Reading a nanobody interface on glucose-1-phosphate thymidylyltransferase

The surface this nanobody covers on glucose-1-phosphate thymidylyltransferase is made of short strands and their connecting loops, with aromatic and aliphatic side chains in the middle and charged ones toward one edge. All three CDR loops reach it, as does some of the framework. Every structure here is computed, and every verdict on binding comes from a prediction about the interface, not from a measurement.

The target, possibly one domain of the enzyme: MHESATIEPSVHIIGPAYIGPCAVIRHGAYIREFSWICGGALVGHASETKHSILLPGAKAPHFNYVGDSVLGPDVNLGAGVKLSNLRNDGGEVHTRIGGERVATGLRKFGAILGEGCQLGCNAVTNPGVVLGAECMVMPNTTVTGVHSSNSTIR

The starting nanobody: QVQLVESGGGLVQPGGSLRLSCAASGSILRYYVRGWYRQAPGKQRELVAHILFNGLLLYADSVKGRFTISRDNAKNTVYLQMNSLKPEDTAVYYCNEQDVRDWLRNILGGRGYASWGQGTQVTVSS

Predicted complex (target, then binder):
Amino acid sequence: MHESATIEPSVHIIGPAYIGPCAVIRHGAYIREFSWICGGALVGHASETKHSILLPGAKAPHFNYVGDSVLGPDVNLGAGVKLSNLRNDGGEVHTRIGGERVATGLRKFGAILGEGCQLGCNAVTNPGVVLGAECMVMPNTTVTGVHSSNSTIR
Amino acid sequence: QVQLVESGGGLVQPGGSLRLSCAASGSILRYYVRGWYRQAPGKQRELVAHILFNGLLLYADSVKGRFTISRDNAKNTVYLQMNSLKPEDTAVYYCNEQDVRDWLRNILGGRGYASWGQGTQVTVSS
Repeated sequence: MHESATIEPSVHIIGPAYIGPCAVIRHGAYIREFSWICGGALVGHASETKHSILLPGAKAPHFNYVGDSVLGPDVNLGAGVKLSNLRNDGGEVHTRIGGERVATGLRKFGAILGEGCQLGCNAVTNPGVVLGAECMVMPNTTVTGVHSSNSTIR
Repeated sequence: QVQLVESGGGLVQPGGSLRLSCAASGSILRYYVRGWYRQAPGKQRELVAHILFNGLLLYADSVKGRFTISRDNAKNTVYLQMNSLKPEDTAVYYCNEQDVRDWLRNILGGRGYASWGQGTQVTVSS
């Protein structure tokens, strides 16, 4: 934990976890194992992170679940956004990397969100979602699959 | 610049096992992705596995269940345990390191920087 980080009351941190310089962890956040909250990132009220990377400036500010995911720089999750990391059928999560289908090796894997993505309140991403840079997800939308940079998903 | 040195390649019979190592030295990235790639003769280099600095793992479907990527942070070394080897696993295996931002660019079709090792030959034949 970096000494310049701000940790509000009622935050619970389960190690191992990394909280970088000037990161902000607000009241009621739950930081679970293998979370990497990079410099200037924010995990806000009642948000939960688990085995995830929040790159600099990424924000999960209100009532978010971020599991087994990577949030690119300056990604913003609207209130209530949840990044689902477990398929309903219990099957292994797959995604695409550079056009190739890849296996995660585990039954849990969330989303990879490119830099600058803006997800509207109460949006949900299904396991294995990849968003390119600067995507916009409209509120209350269920996202599936891989989307190129600068897409609007509604 | 990071320096990456692969080792552990060799000749093995079908069904056999090998363990590859990738030792990193020099300017090691804090927010890294380490990966194993392979290139068979006449084919393009393909992803085998990634490990992100926080332990997240990705595997190509063709090696899932047979290969395991792991690391020893104290030695700055990433491993690839290859079990149940098949003739089609024959290739030169390379490790690389990318800053996670470059990795994001690369997986989205852009151009990100990566540092590469020299490669180690794996040959699976009866």

Numbering runs sequentially along each chain, without an antibody scheme. Changes are always in the binder, and each trial is compared with the parent, the best design up to that point.

What happens with L58K, in CDR2? Computed binding goes down sharply, and the variant cannot be placed on the target with confidence. In the parent, the leucine lies against target T104 and F109. Lysine probably brings a charge into a spot that suits a hydrocarbon.

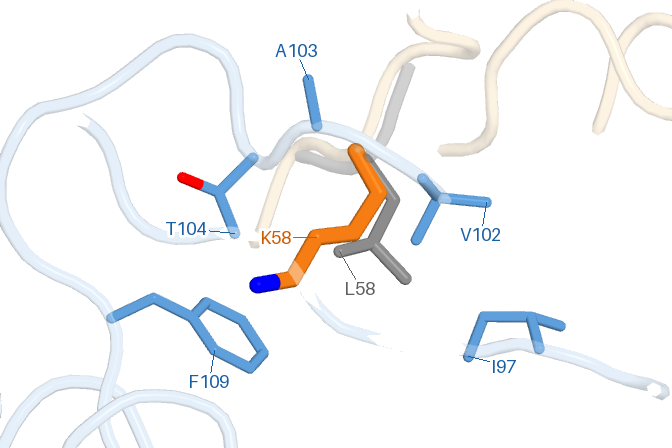
L58K laid onto the parent's pose near target T104 and F109, with the old side chain gray, the new one orange and target residues blue. The close-ups each come from a single predicted structure, whose polar contacts are dashed; the text follows the consensus of the predictions, so the two can differ.

How does G55D fare, in the same loop? It ranks worse. Glycine and aspartate both only graze target H51. Elsewhere, binder L108 gains contact with target L131, while binder R30 stops lying against target Y18. The contacts offer no clear cause, though the loop may need glycine's backbone freedom.

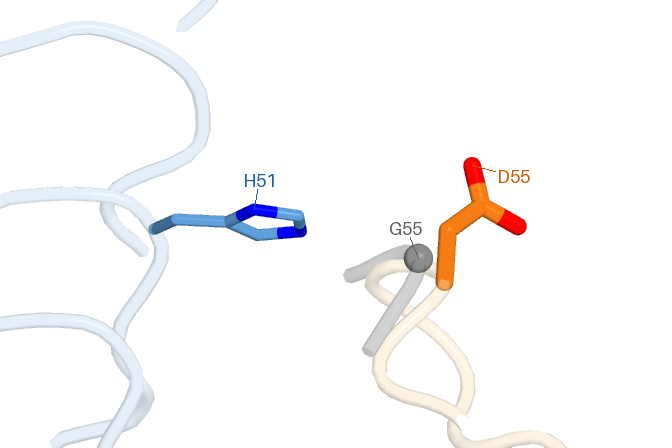
G55D beside target H51.

What about L58D together with Y59S? The pair is predicted to weaken binding greatly, leaving no reliable placement. It removes the leucine that meets target T104 and F109, and the tyrosine that rests on target G105 while its backbone hydrogen-bonds to that of target A103. Either change could be responsible, but both variants with a charge at 58 have now ranked far worse.

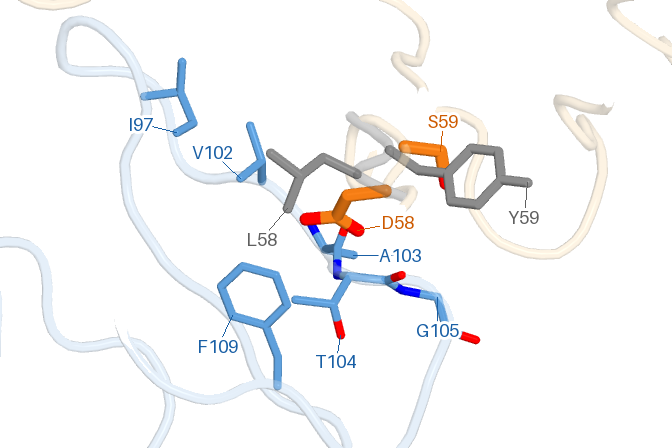
L58D and Y59S laid onto the parent's pose near target A103, T104, G105 and F109.

And if L52Y is paired with Y59F? This ranks far worse, again without a trustworthy model of the complex. Binder L52 touches target I53 in the parent, and a tyrosine may be too bulky there. Phenylalanine at 59 lacks only the hydroxyl and could in principle keep the backbone bond to target A103, but this trial cannot separate the two effects.

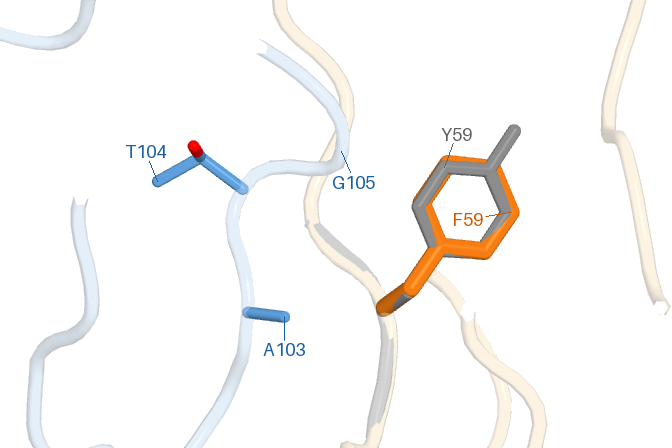
Y59F laid onto the parent's pose near target A103, T104 and G105.

What do Y31M in CDR1 and L108Y in CDR3 do together? They are predicted to strengthen binding, and both pass into the new parent. Methionine keeps the old tyrosine's contact with target C38. At 108, leucine reaches only target G132, whereas tyrosine spreads over target G114, G132 and A133, although binder I107 loses its backbone bond to target G98. A flat ring plausibly suits such small residues, but neither change can claim the gain alone.

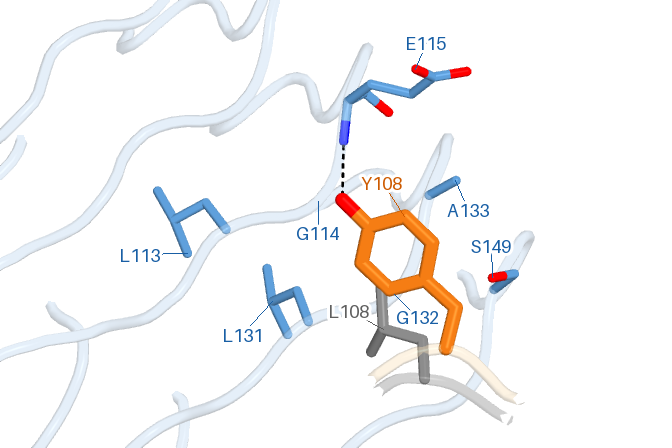
L108Y among target G114, L131, G132 and A133.

Where does M31E take that new parent? Computed binding goes up, so the glutamate is carried forward. Methionine touches target C38, while glutamate lies against target W36 and hydrogen-bonds to it. Binder R101 also gains contact with target L55. A carboxylate can accept a bond from tryptophan's ring NH, which may explain the gain.

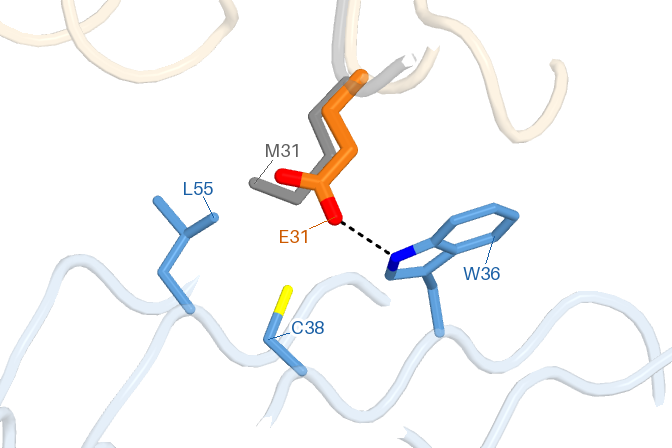
M31E near target W36, C38 and L55.

How does Y108K compare? It is predicted to be harmful. Lysine keeps target G132 and reaches target V146, but leaves target G114 and A133. Binder R101 gains target P73 and binder I107 recovers its backbone bond, while binder Y59 and W103 lose target G105 and V70, respectively. A flexible, charged chain seems to cover this patch less well than a ring.

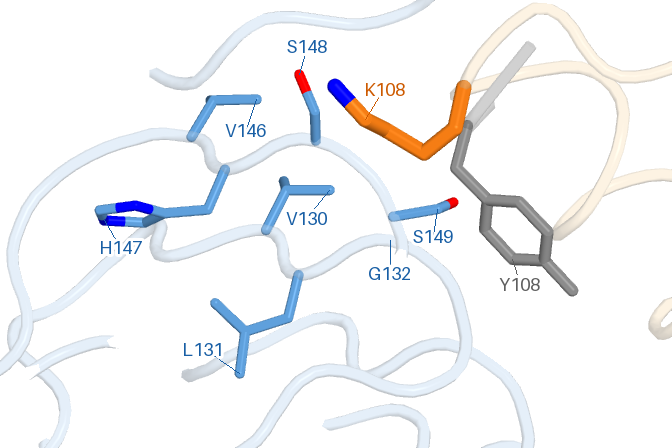
Y108K near target V130, G132 and V146.

What follows from R101G, in CDR3? Predicted binding falls a long way. The arginine leans on target L55, and glycine makes no lasting contact. Further along the loop, binder I107 loses target I112 and binder Y108 loses target A133. Those distant losses suggest that the arginine helps hold CDR3 in shape, or that glycine makes it too loose.

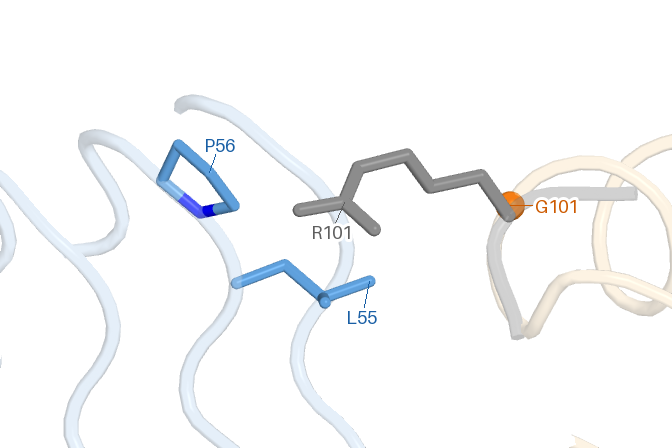
R101G near target L55 and P56.

Back in CDR2, what does L56Y do? The design ranks worse. Tyrosine keeps leucine's contacts with target H51, D68 and F109, adds target L106, and hydrogen-bonds to target D68 and the backbone of target H51. However, binder Y59 loses target G105, binder W103 loses target V70, and binder D61 loses its hydrogen bond to target H94. The larger ring may shift the whole binder, so local gains have to be weighed against the entire interface.

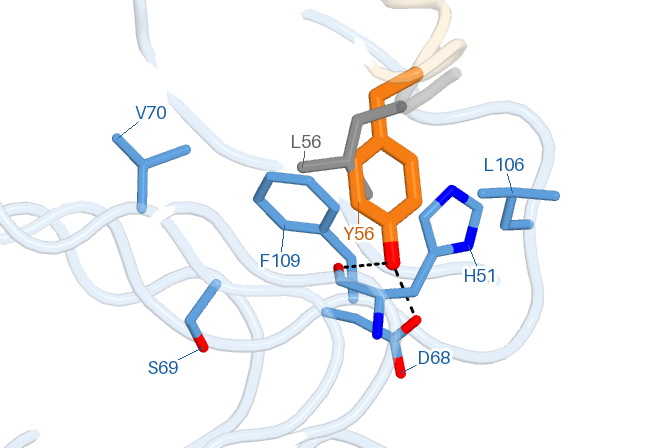
L56Y among target H51, D68, L106 and F109.

What is the effect of N54L, nearby? It is predicted to weaken binding severely. The parent's asparagine touches target I53 and hydrogen-bonds to the backbone of target F34, while its own backbone bonds to target H51. Leucine keeps the I53 and H51 interactions and adds target W36, but cannot make the bond to F34. Since the two side chains are similar in size, the polar amide is probably what matters.

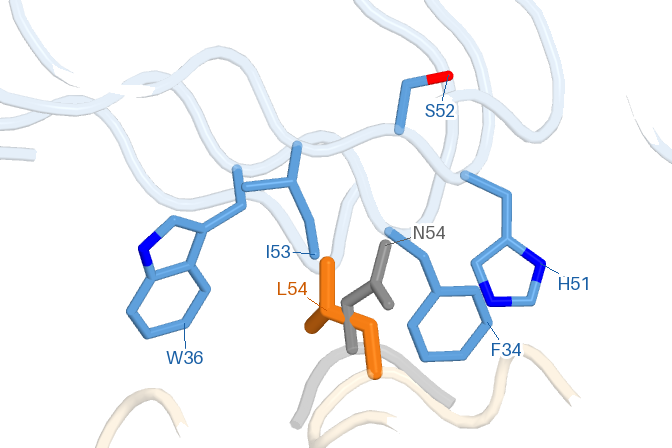
N54L near target F34, W36, H51 and I53.

What does Y108H make of the CDR3 site? Computed binding stays about level, and the parent is kept. Histidine trades target G114 and A133 for target V130 and L131, retains target G132, and hydrogen-bonds to the L131 backbone. Binder D61 gains a backbone bond with target R101, while binder I107 loses target I112. Set beside the lysine result, this suggests that either ring can serve here.

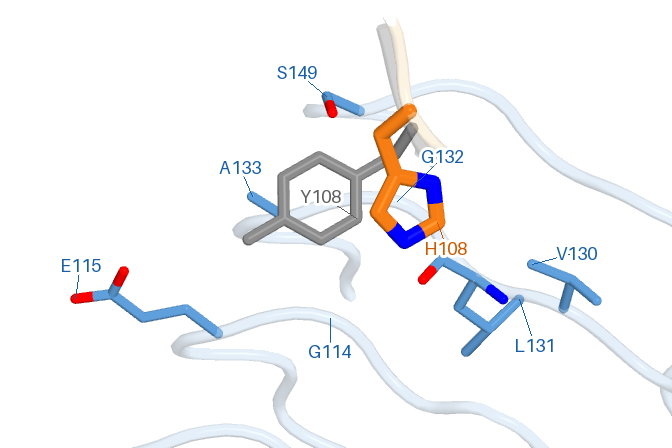
Y108H near target V130, L131 and G132.

And N54F? This change ranks far worse, and no dependable binding position emerges. Like leucine, phenylalanine cannot supply asparagine's hydrogen bond to the backbone of target F34, and its ring may also crowd target I53.

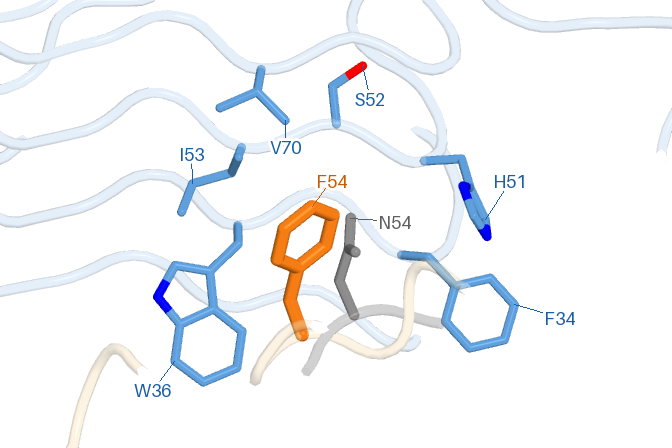
N54F near target F34, W36, H51 and I53.

How do N54G and L104V fare as a pair? Computed binding drops steeply. Glycine loses the hydrogen bonds to target F34 and H51 and only brushes target W36 and I53. In CDR3, leucine rests on target V70, whereas the shorter valine merely skims target G114. Binder L56, L58 and Y59 also lose contacts. Both changes shorten a side chain at the interface, and their shares of the loss are unknown.

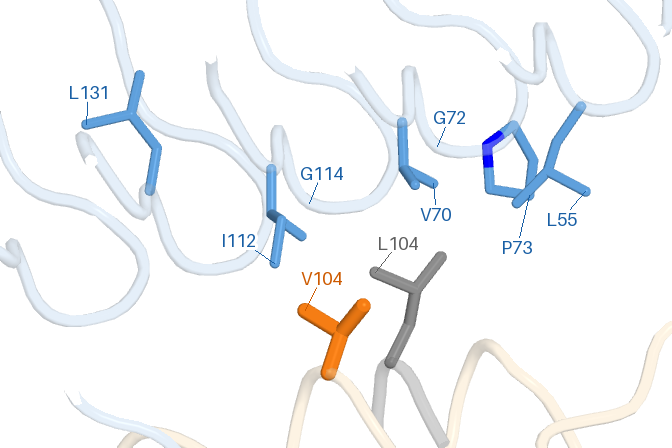
L104V near target V70, I112 and G114.

What comes of L52W with I107T? The combination is predicted to be very harmful, and its placement is uncertain. In this parent, binder L52 is only lightly in touch with target I53 and V70, yet that need not mean there is room for tryptophan. Binder I107 sits against target I97 and I112, hydrophobic partners less suited to a small, polar threonine. Either change could account for the result.

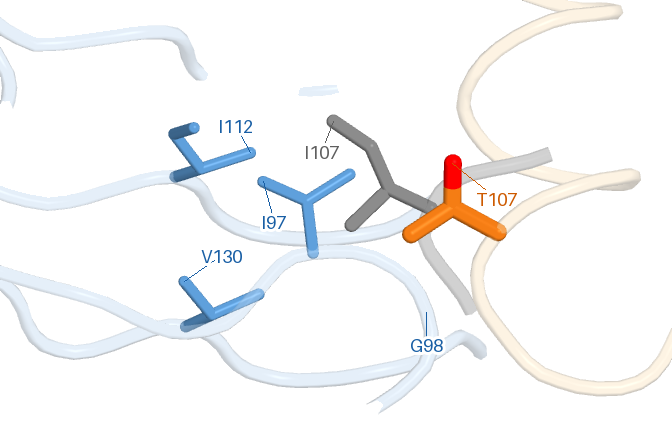
I107T near target I97, G98 and I112.

What if N54Y comes with Y108N? The design ranks much worse. Tyrosine at 54 touches target I53 but loses the hydrogen bonds to target F34 and H51, and asparagine at 108 retains only target G132. Among other shifts, binder L56 lets go of target H51 and D68. The result fits the other replacements of N54, though losing the ring at 108 may contribute.

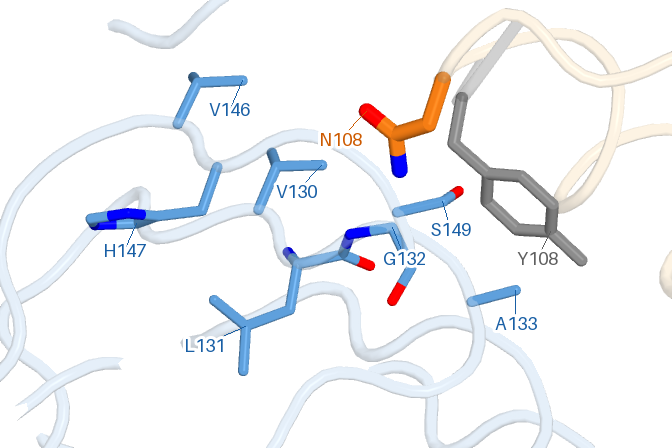
Y108N near target L131, G132 and A133.

Over in CDR1, what does R30I do? It is predicted to be harmless but no help, so the parent stands. Arginine lies against target Y18 and W36 and hydrogen-bonds to Y18. Isoleucine keeps only W36, while binder L52 settles against target I53. The bond to Y18 appears dispensable.

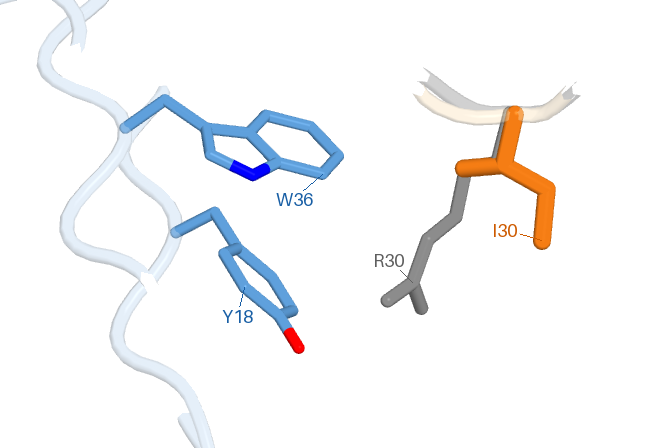
R30I near target Y18 and W36.

How does F53M fare, in CDR2? It is predicted to strengthen binding and becomes the parent. Methionine meets target W36 and I53, just as phenylalanine does, so the visible differences lie around it. Binder E31 gains target C38, binder L52 gains target I53 and binder N54 gains target W36, while binder R30 loses its hydrogen bond to target Y18. A slimmer, flexible side chain may let its neighbours settle closer.

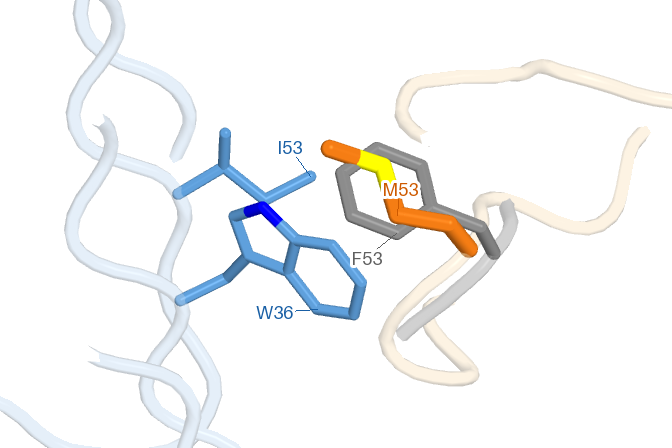
F53M against target W36 and I53.

That design is the best overall. It differs from the start by Y31E, F53M and L108Y, ranks far better, and has a confidently predicted interface. E31 now lies against target W36 and C38, although its earlier hydrogen bond is no longer seen.

The final nanobody: QVQLVESGGGLVQPGGSLRLSCAASGSILREYVRGWYRQAPGKQRELVAHILMNGLLLYADSVKGRFTISRDNAKNTVYLQMNSLKPEDTAVYYCNEQDVRDWLRNIYGGRGYASWGQGTQVTVSS

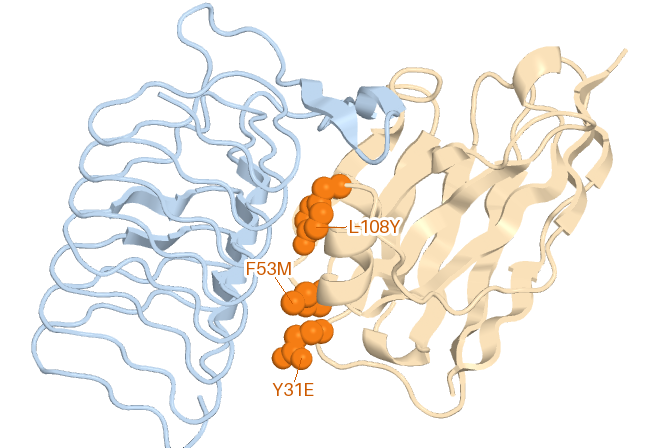
The whole final complex, with the target pale blue, the binder pale orange and side chains that differ from the start as orange spheres.

So what does this target want from a binder? In CDR2, the predictions favor asparagine at 54 to bond with the backbone of target F34, methionine at 53 against target W36 and I53, glycine at 55, and leucine at 56 and 58 beside target F109. In CDR1, they prefer glutamate to methionine at 31 and tolerate arginine or isoleucine at 30. In CDR3, they favor arginine over glycine at 101, and a tyrosine or histidine ring at 108 over target G132.

Binder L52, Y59, L104 and I107 also carry the modelled interface, but are changed only in pairs, so their individual worth is less certain. Binder W103 against target V70 and I112, and the salt bridges from binder D61 to target R101 and binder K64 to target E92, remain untested. The predictions argue against charge at 58, aspartate at 55, tyrosine at 56, glycine at 101, lysine at 108 and every replacement tried at 54, and they give reason for caution with large rings at 52.